# An antibody Fv at the surface of an Lrp/AsnC family regulator

The starting design is an antibody Fv that sits across a helix and the neighbouring strand of its target, an Lrp/AsnC family transcriptional regulator from Phyllobacteriaceae. All structures and binding effects here are computed, not measured.

Target sequence: MRPVFVQLQCSPGKTYEVADELFEREVASELYSTSGDYDLLMKVYIEDDVDIGKFINENVANVPGIVRSLTTLTFKAF

Starting design: VH: QVQLVQSGAEVKKPGASVKVSCKASGYNFLMHAMHWVRQAPGQGLEWMGYILAQFGYAKYNEKFKGKATMTSDTSASTAYMELSSLRSDDTAVYYCARLRRENAENTYWGQGTTVTVSS VL: DIVMTQSPSTLSASVGDRVTITCKASQSISNKLAWYQQKPGKAPKLLISDASSLQSGVPSRFSGSGSGTEFTLTISSLQPDDFATYFCQQYYGYPLTFGQGTKLEIK

Numbering runs sequentially along each chain. Binder residues are marked VH or VL, and all unmarked residues belong to the target.

VH Phe55 lies between helix and strand, while VH Met31 and VH Leu52 rest against target Phe23. In CDR-H3, VH Arg98, VH Arg100 and VH Arg101 form salt bridges along an acidic stretch of the target: Asp20, Glu21 and Glu24 on the helix, and Glu26 in the following loop. VL Tyr94 hydrogen-bonds to Asp20.

## CDR-H3 beside the helix

The first design carries VH E102K, replacing a glutamate that leans on Glu24 and lies near the similarly charged Glu21. With this replacement, predicted binding is essentially unaffected, so the starting design remains the running best. The lysine pairs with Glu21 but approaches the positive Arg25, and VH Lys59 loses its salt bridge to Glu17. Gains and losses may cancel.

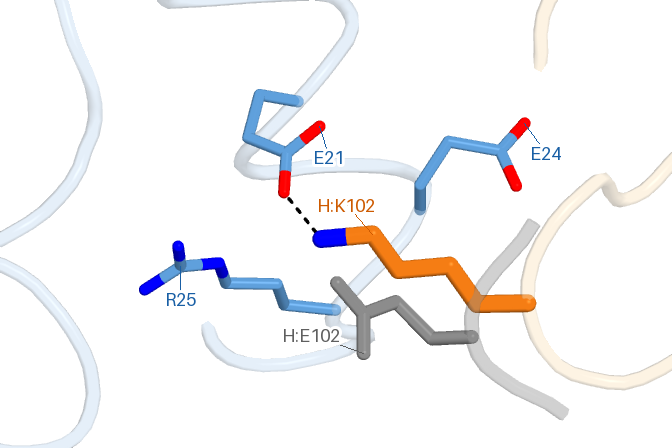
VH E102K, with the old side chain in gray, the new one in orange, and target Glu21, Glu24 and Arg25 in blue. Throughout, dashed lines are the polar contacts of just the one model drawn; a bond that most other predictions lack is treated as absent in the text.

VH N103Y puts a large ring in place of an asparagine with no lasting target contact. The mutation severely compromises predicted affinity and is dropped. No reliable bound arrangement emerges, so contacts cannot explain the loss.

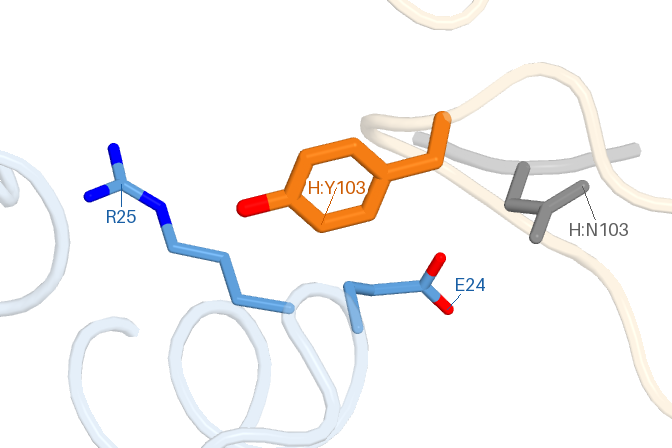
VH N103Y, overlaid on the earlier pose, near target Glu24 and Arg25.

## CDR-H1 and target Phe23

VH M31L changes a methionine that touches Phe23, Ala28 and Glu30. Introduced into the binder, it gives improved predicted affinity, and this design becomes the running best. Leucine nestles against Phe23 and Ser29. Elsewhere, VH Phe55 reaches Leu40 and the VH Glu102 backbone hydrogen-bonds to Glu24, although the VH Lys59 salt bridge disappears. A branched, less flexible side chain may seat this edge more snugly.

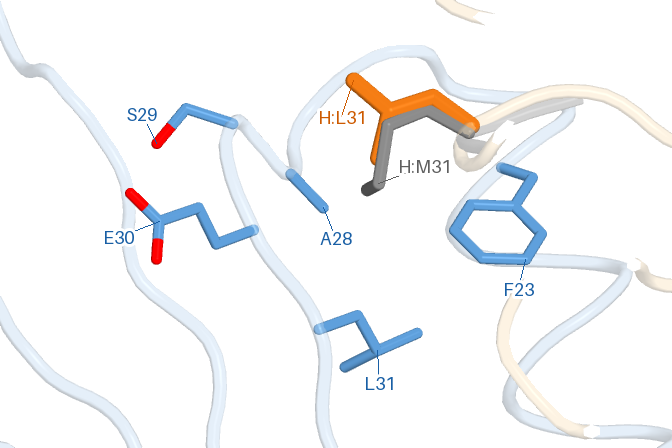
VH M31L among target Phe23, Ala28, Ser29 and Glu30.

## The acidic stretch and its neighbours

VH E102K now enters this background, where the glutamate still lies near Glu21 and both touches and hydrogen-bonds to Glu24. Introducing it sharply lowers predicted affinity, and it is not kept. The Fv's placement becomes uncertain, and contacts do not reveal why the same replacement behaves so differently here.

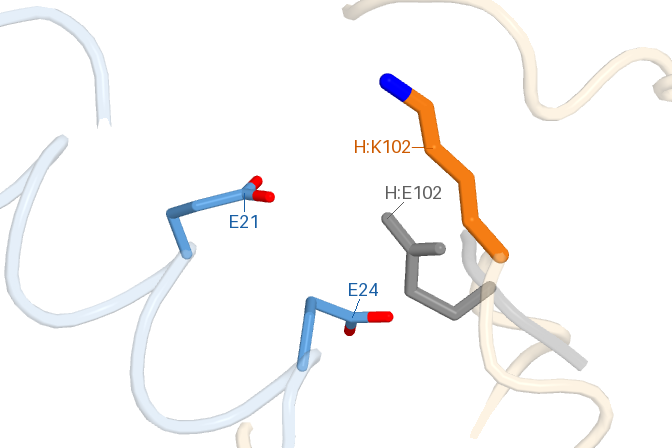
VH E102K, overlaid on the earlier pose, beside target Glu21 and Glu24.

VH R100K replaces an arginine that forms salt bridges with Glu24 and Glu26, rests on Glu26 and hydrogen-bonds to the Glu24 backbone. The variant is predicted to bind far worse and is set aside. It finds no dependable pose. Lysine keeps the charge, but in this loop it may be unable to span the partners that arginine's broad guanidinium group holds.

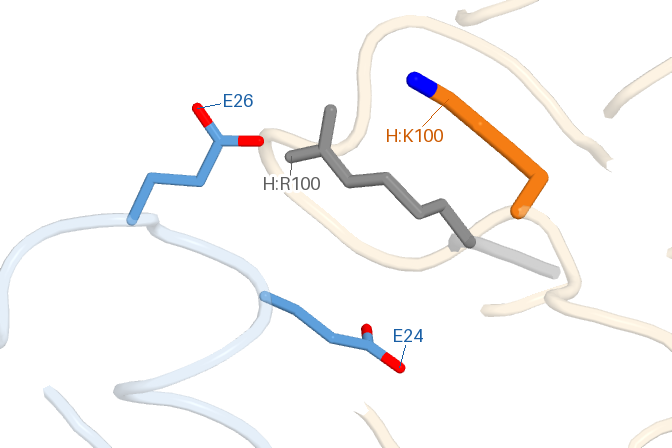
VH R100K with target Glu24 and Glu26.

The next design combines VH Y50R, R100T and E102N. The tyrosine rests on Asp20, the arginine holds Glu24 and Glu26, and the glutamate contacts Glu24. With this combination, predicted binding suffers greatly, and the running best stands. The modelled complex is unreliable. Losing the arginine's salt bridges is a plausible cause, though the replacements cannot be judged separately.

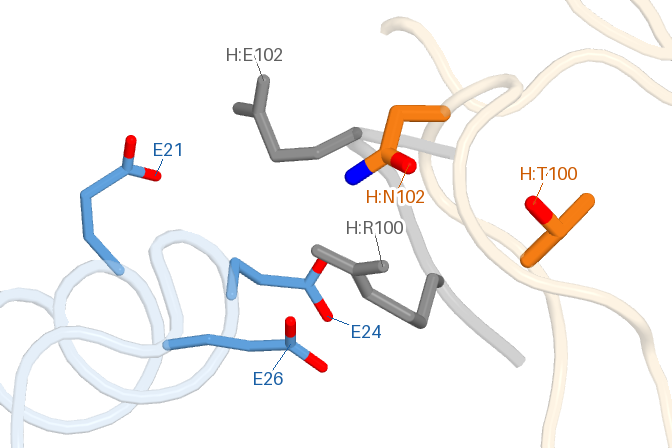
VH E102N and R100T, overlaid on the earlier pose, near target Glu21, Glu24 and Glu26.

VH L31M, L52I and R100L come together. VH Leu31 touches Phe23 and Ser29, VH Leu52 touches Asp20 and Phe23, and VH Arg100 bridges Glu24 and Glu26. These mutations badly compromise predicted affinity and are discarded. No trustworthy pose results. Undoing a favorable replacement and facing acids with a nonpolar side chain could both contribute, while the isoleucine's effect is unknown.

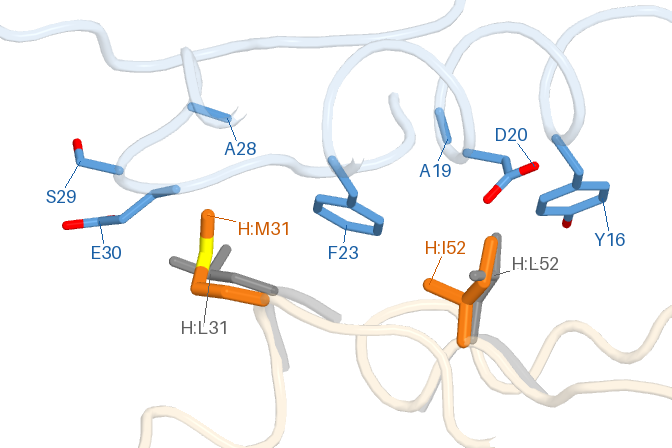
VH L31M and L52I, overlaid on the earlier pose, around target Asp20, Phe23 and Ser29.

Another design joins VH R100K, A104P and N106K. The arginine engages Glu24 and Glu26, whereas neither the alanine nor the asparagine makes a consistent contact. Introduced together, they give improved predicted affinity, and all three pass into the running best.

VH Lys100 pairs with Glu26, touches Glu24 and hydrogen-bonds to the Phe23 backbone. VH Lys106 also pairs with Glu26, while VH Phe55 lets go of Leu40. Since VH R100K alone is unfavorable, its companions appear to compensate, perhaps through added charge or a loop stiffened by proline. Neither can be credited individually.

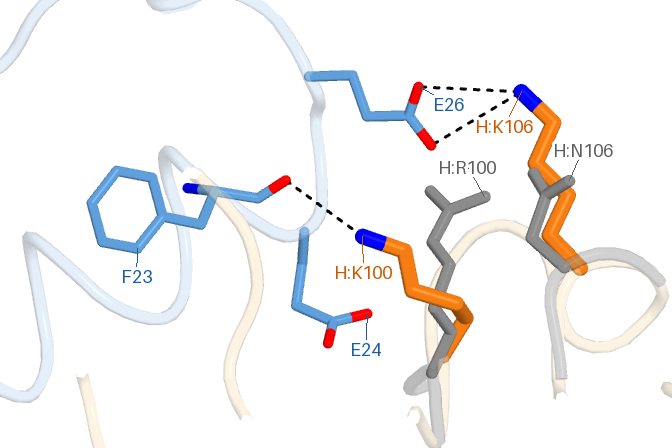
VH R100K and N106K with target Phe23, Glu24 and Glu26.

VH E102K returns in this altered loop, where the glutamate touches Glu24 and Arg25 and remains close to Glu21. Introducing it raises predicted affinity, making a new running best. The lysine forms a salt bridge with Glu21 and keeps the backbone hydrogen bond to Glu24, though Arg25 is near. VH Phe55 regains Leu40, and VH Lys100 loses its bond to Phe23. Turning repulsion into attraction probably helps, but the same salt bridge brings no net gain in the first design, so the benefit seems to depend on the surrounding residues.

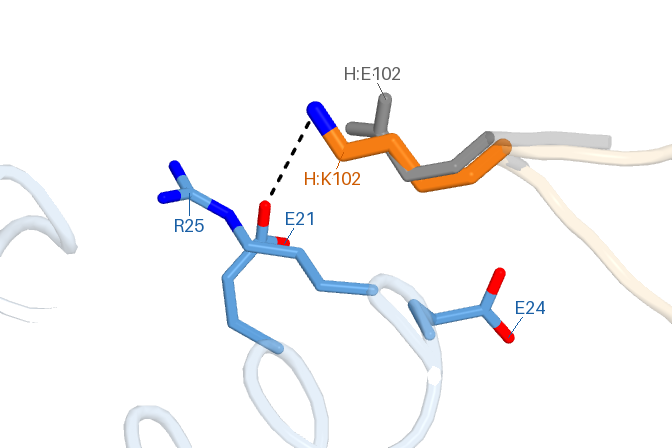
VH E102K beside target Glu21, Glu24 and Arg25.

## Where helix meets strand

VH L31Y, F55L and R101L span the heavy-chain loops. The leucine touches Phe23 and Ser29, and the phenylalanine sits among target Tyr16, Ala19, Phe23, Leu31, Tyr32, Ser33 and Leu40. The arginine pairs with Asp20 and Glu21 and contacts Glu24. The variant is predicted to bind much worse and is not carried forward. Its position on the target is unresolved. It may sacrifice hydrophobic packing and charge pairing at once.

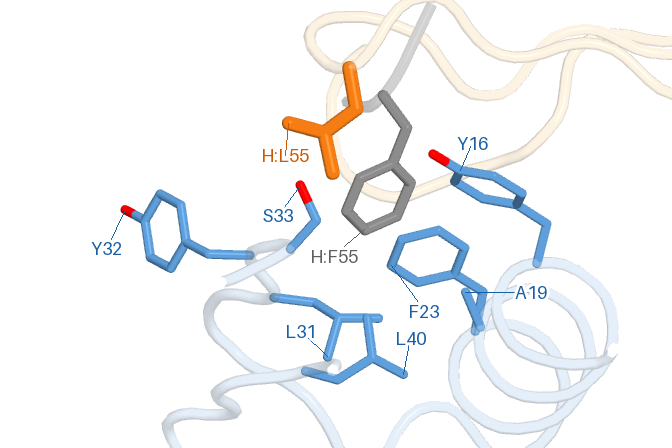
VH F55L, overlaid on the earlier pose, among target Tyr16, Phe23, Leu31, Tyr32 and Leu40.

VH L31V, Y57F and R101L change the same leucine and arginine, plus a tyrosine lying against Tyr16. Here predicted binding suffers heavily, leaving the running best unchanged. The Fv shifts: VH Val31 lies along target Glu30, Leu31 and Tyr32, with a backbone hydrogen bond to that leucine, and VH Phe57 moves to Asp20. VH Leu101 only grazes Glu26, and VH Phe55 loses Phe23 and Tyr32. The new contacts apparently cannot repay the lost salt bridges and packing.

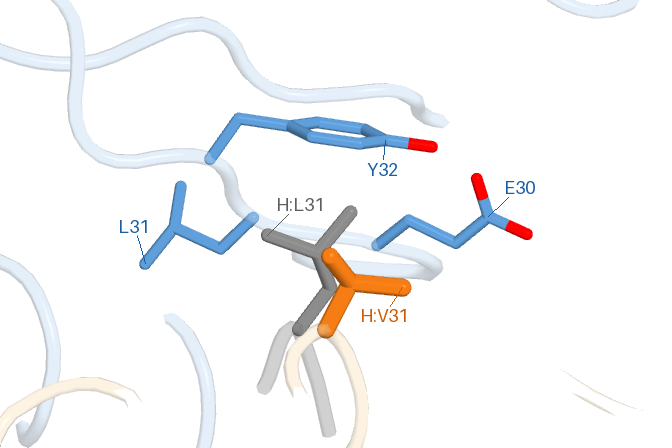
VH L31V, with the earlier binder overlaid on the new pose, beside target Glu30, Leu31 and Tyr32.

VH F55M changes only the ring lodged between helix and strand. The mutation strongly compromises predicted affinity, so phenylalanine stays. Methionine retains target Tyr16, Ala19, Phe23, Leu31 and Ser33 but misses Tyr32 and Leu40. Hydrophobicity alone seems insufficient, and a broad, rigid ring probably fills this space better than a slender, flexible chain.

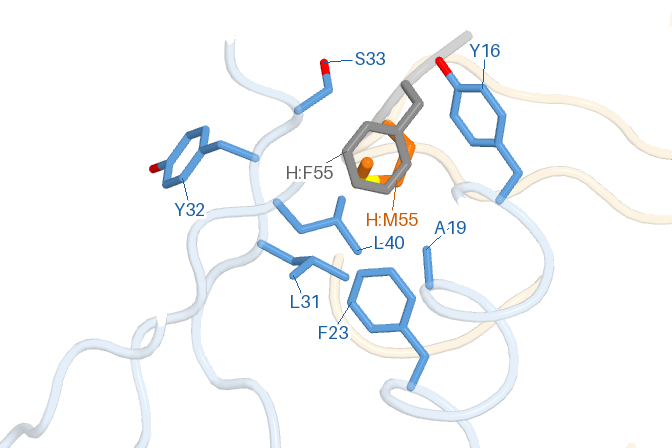
VH F55M among target Tyr16, Ala19, Phe23, Leu31, Tyr32, Ser33 and Leu40.

VH L31F, Y50H and Y57I replace the leucine on Phe23 and Ser29 and the tyrosines on Asp20 and Tyr16, respectively. Introduced into the binder, they give a far lower predicted affinity and are dropped. No convincing pose is found. Crowding at VH position 31 or loss of tyrosine packing could be responsible, but neither is isolated.

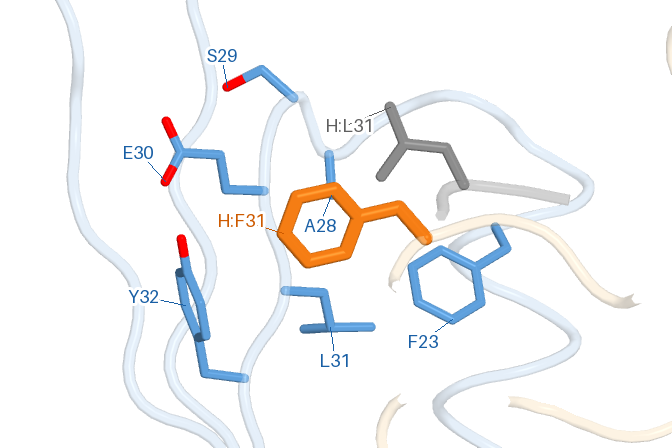
VH L31F near target Phe23, Ala28, Ser29 and Glu30.

## Around the end of the helix

VH L30K, K102H and N103L are made together. The leucine brushes Phe23, the lysine pairs with Glu21 and contacts Glu24, and the asparagine skims Glu24 and Glu26. Introducing them lowers predicted affinity, and the running best holds. VH Lys30 remains marginal, VH Leu103 rests on Glu26, and VH His102 hydrogen-bonds to Glu21 while touching Glu24 and Arg25. Trading a salt bridge for a hydrogen bond from a mostly neutral histidine may account for part of the loss.

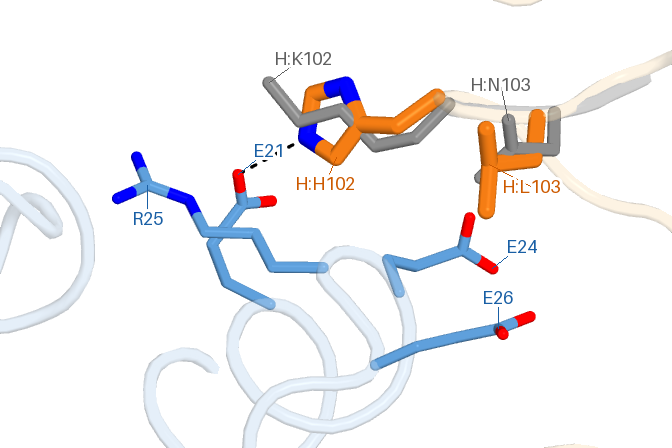
VH K102H and N103L with target Glu21, Glu24, Arg25 and Glu26.

VH K102T alone replaces the lysine paired with Glu21. The variant is predicted to bind worse and is not adopted. Threonine keeps the backbone bond to Glu24 and adds another hydrogen bond to it, but no longer engages Glu21. This suggests that, in this loop, lysine's reach and charge are worth more than the added bond.

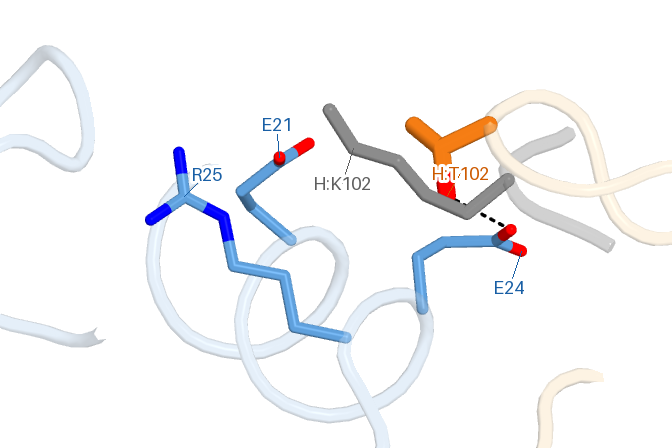
VH K102T beside target Glu21, Glu24 and Arg25.

## The interface as a whole

The overall best design carries VH M31L, R100K, E102K, A104P and N106K. It is predicted to bind far better than the starting design, with a confidently modelled interface.

Final design: VH: QVQLVQSGAEVKKPGASVKVSCKASGYNFLLHAMHWVRQAPGQGLEWMGYILAQFGYAKYNEKFKGKATMTSDTSASTAYMELSSLRSDDTAVYYCARLKRKNPEKTYWGQGTTVTVSS VL: DIVMTQSPSTLSASVGDRVTITCKASQSISNKLAWYQQKPGKAPKLLISDASSLQSGVPSRFSGSGSGTEFTLTISSLQPDDFATYFCQQYYGYPLTFGQGTKLEIK

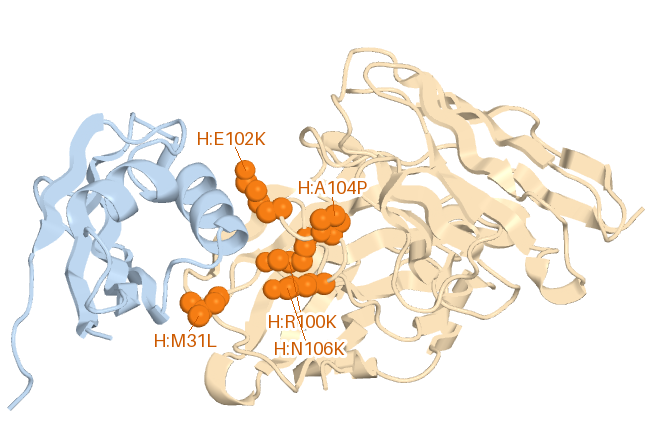
The whole final complex, with the target in pale blue, the binder in pale orange, and side chains that differ from the start as orange spheres.

Against this target, the predictions favor an aromatic anchor beside a positively charged loop. Phenylalanine suits VH position 55, between helix and strand, and leucine suits VH position 31, against Phe23. Around them, VH Tyr50, VH Leu52, VH Gln54, VH Tyr57 and VL Tyr94 keep their contacts, though none is tested alone. Along the acidic stretch, the favored arrangement has VH Arg101 on Asp20 and Glu21, VH Lys102 on Glu21, and VH Lys100 and VH Lys106 on Glu26, accompanied by VH Pro104.

The predictions disfavor methionine at VH position 55, tyrosine at VH position 103, and every tested combination that removes the charge at VH position 100 or 101. They also caution against judging by charge alone: lysines at VH positions 100 and 102 are favored only in loops that also carry VH Pro104 and VH Lys106.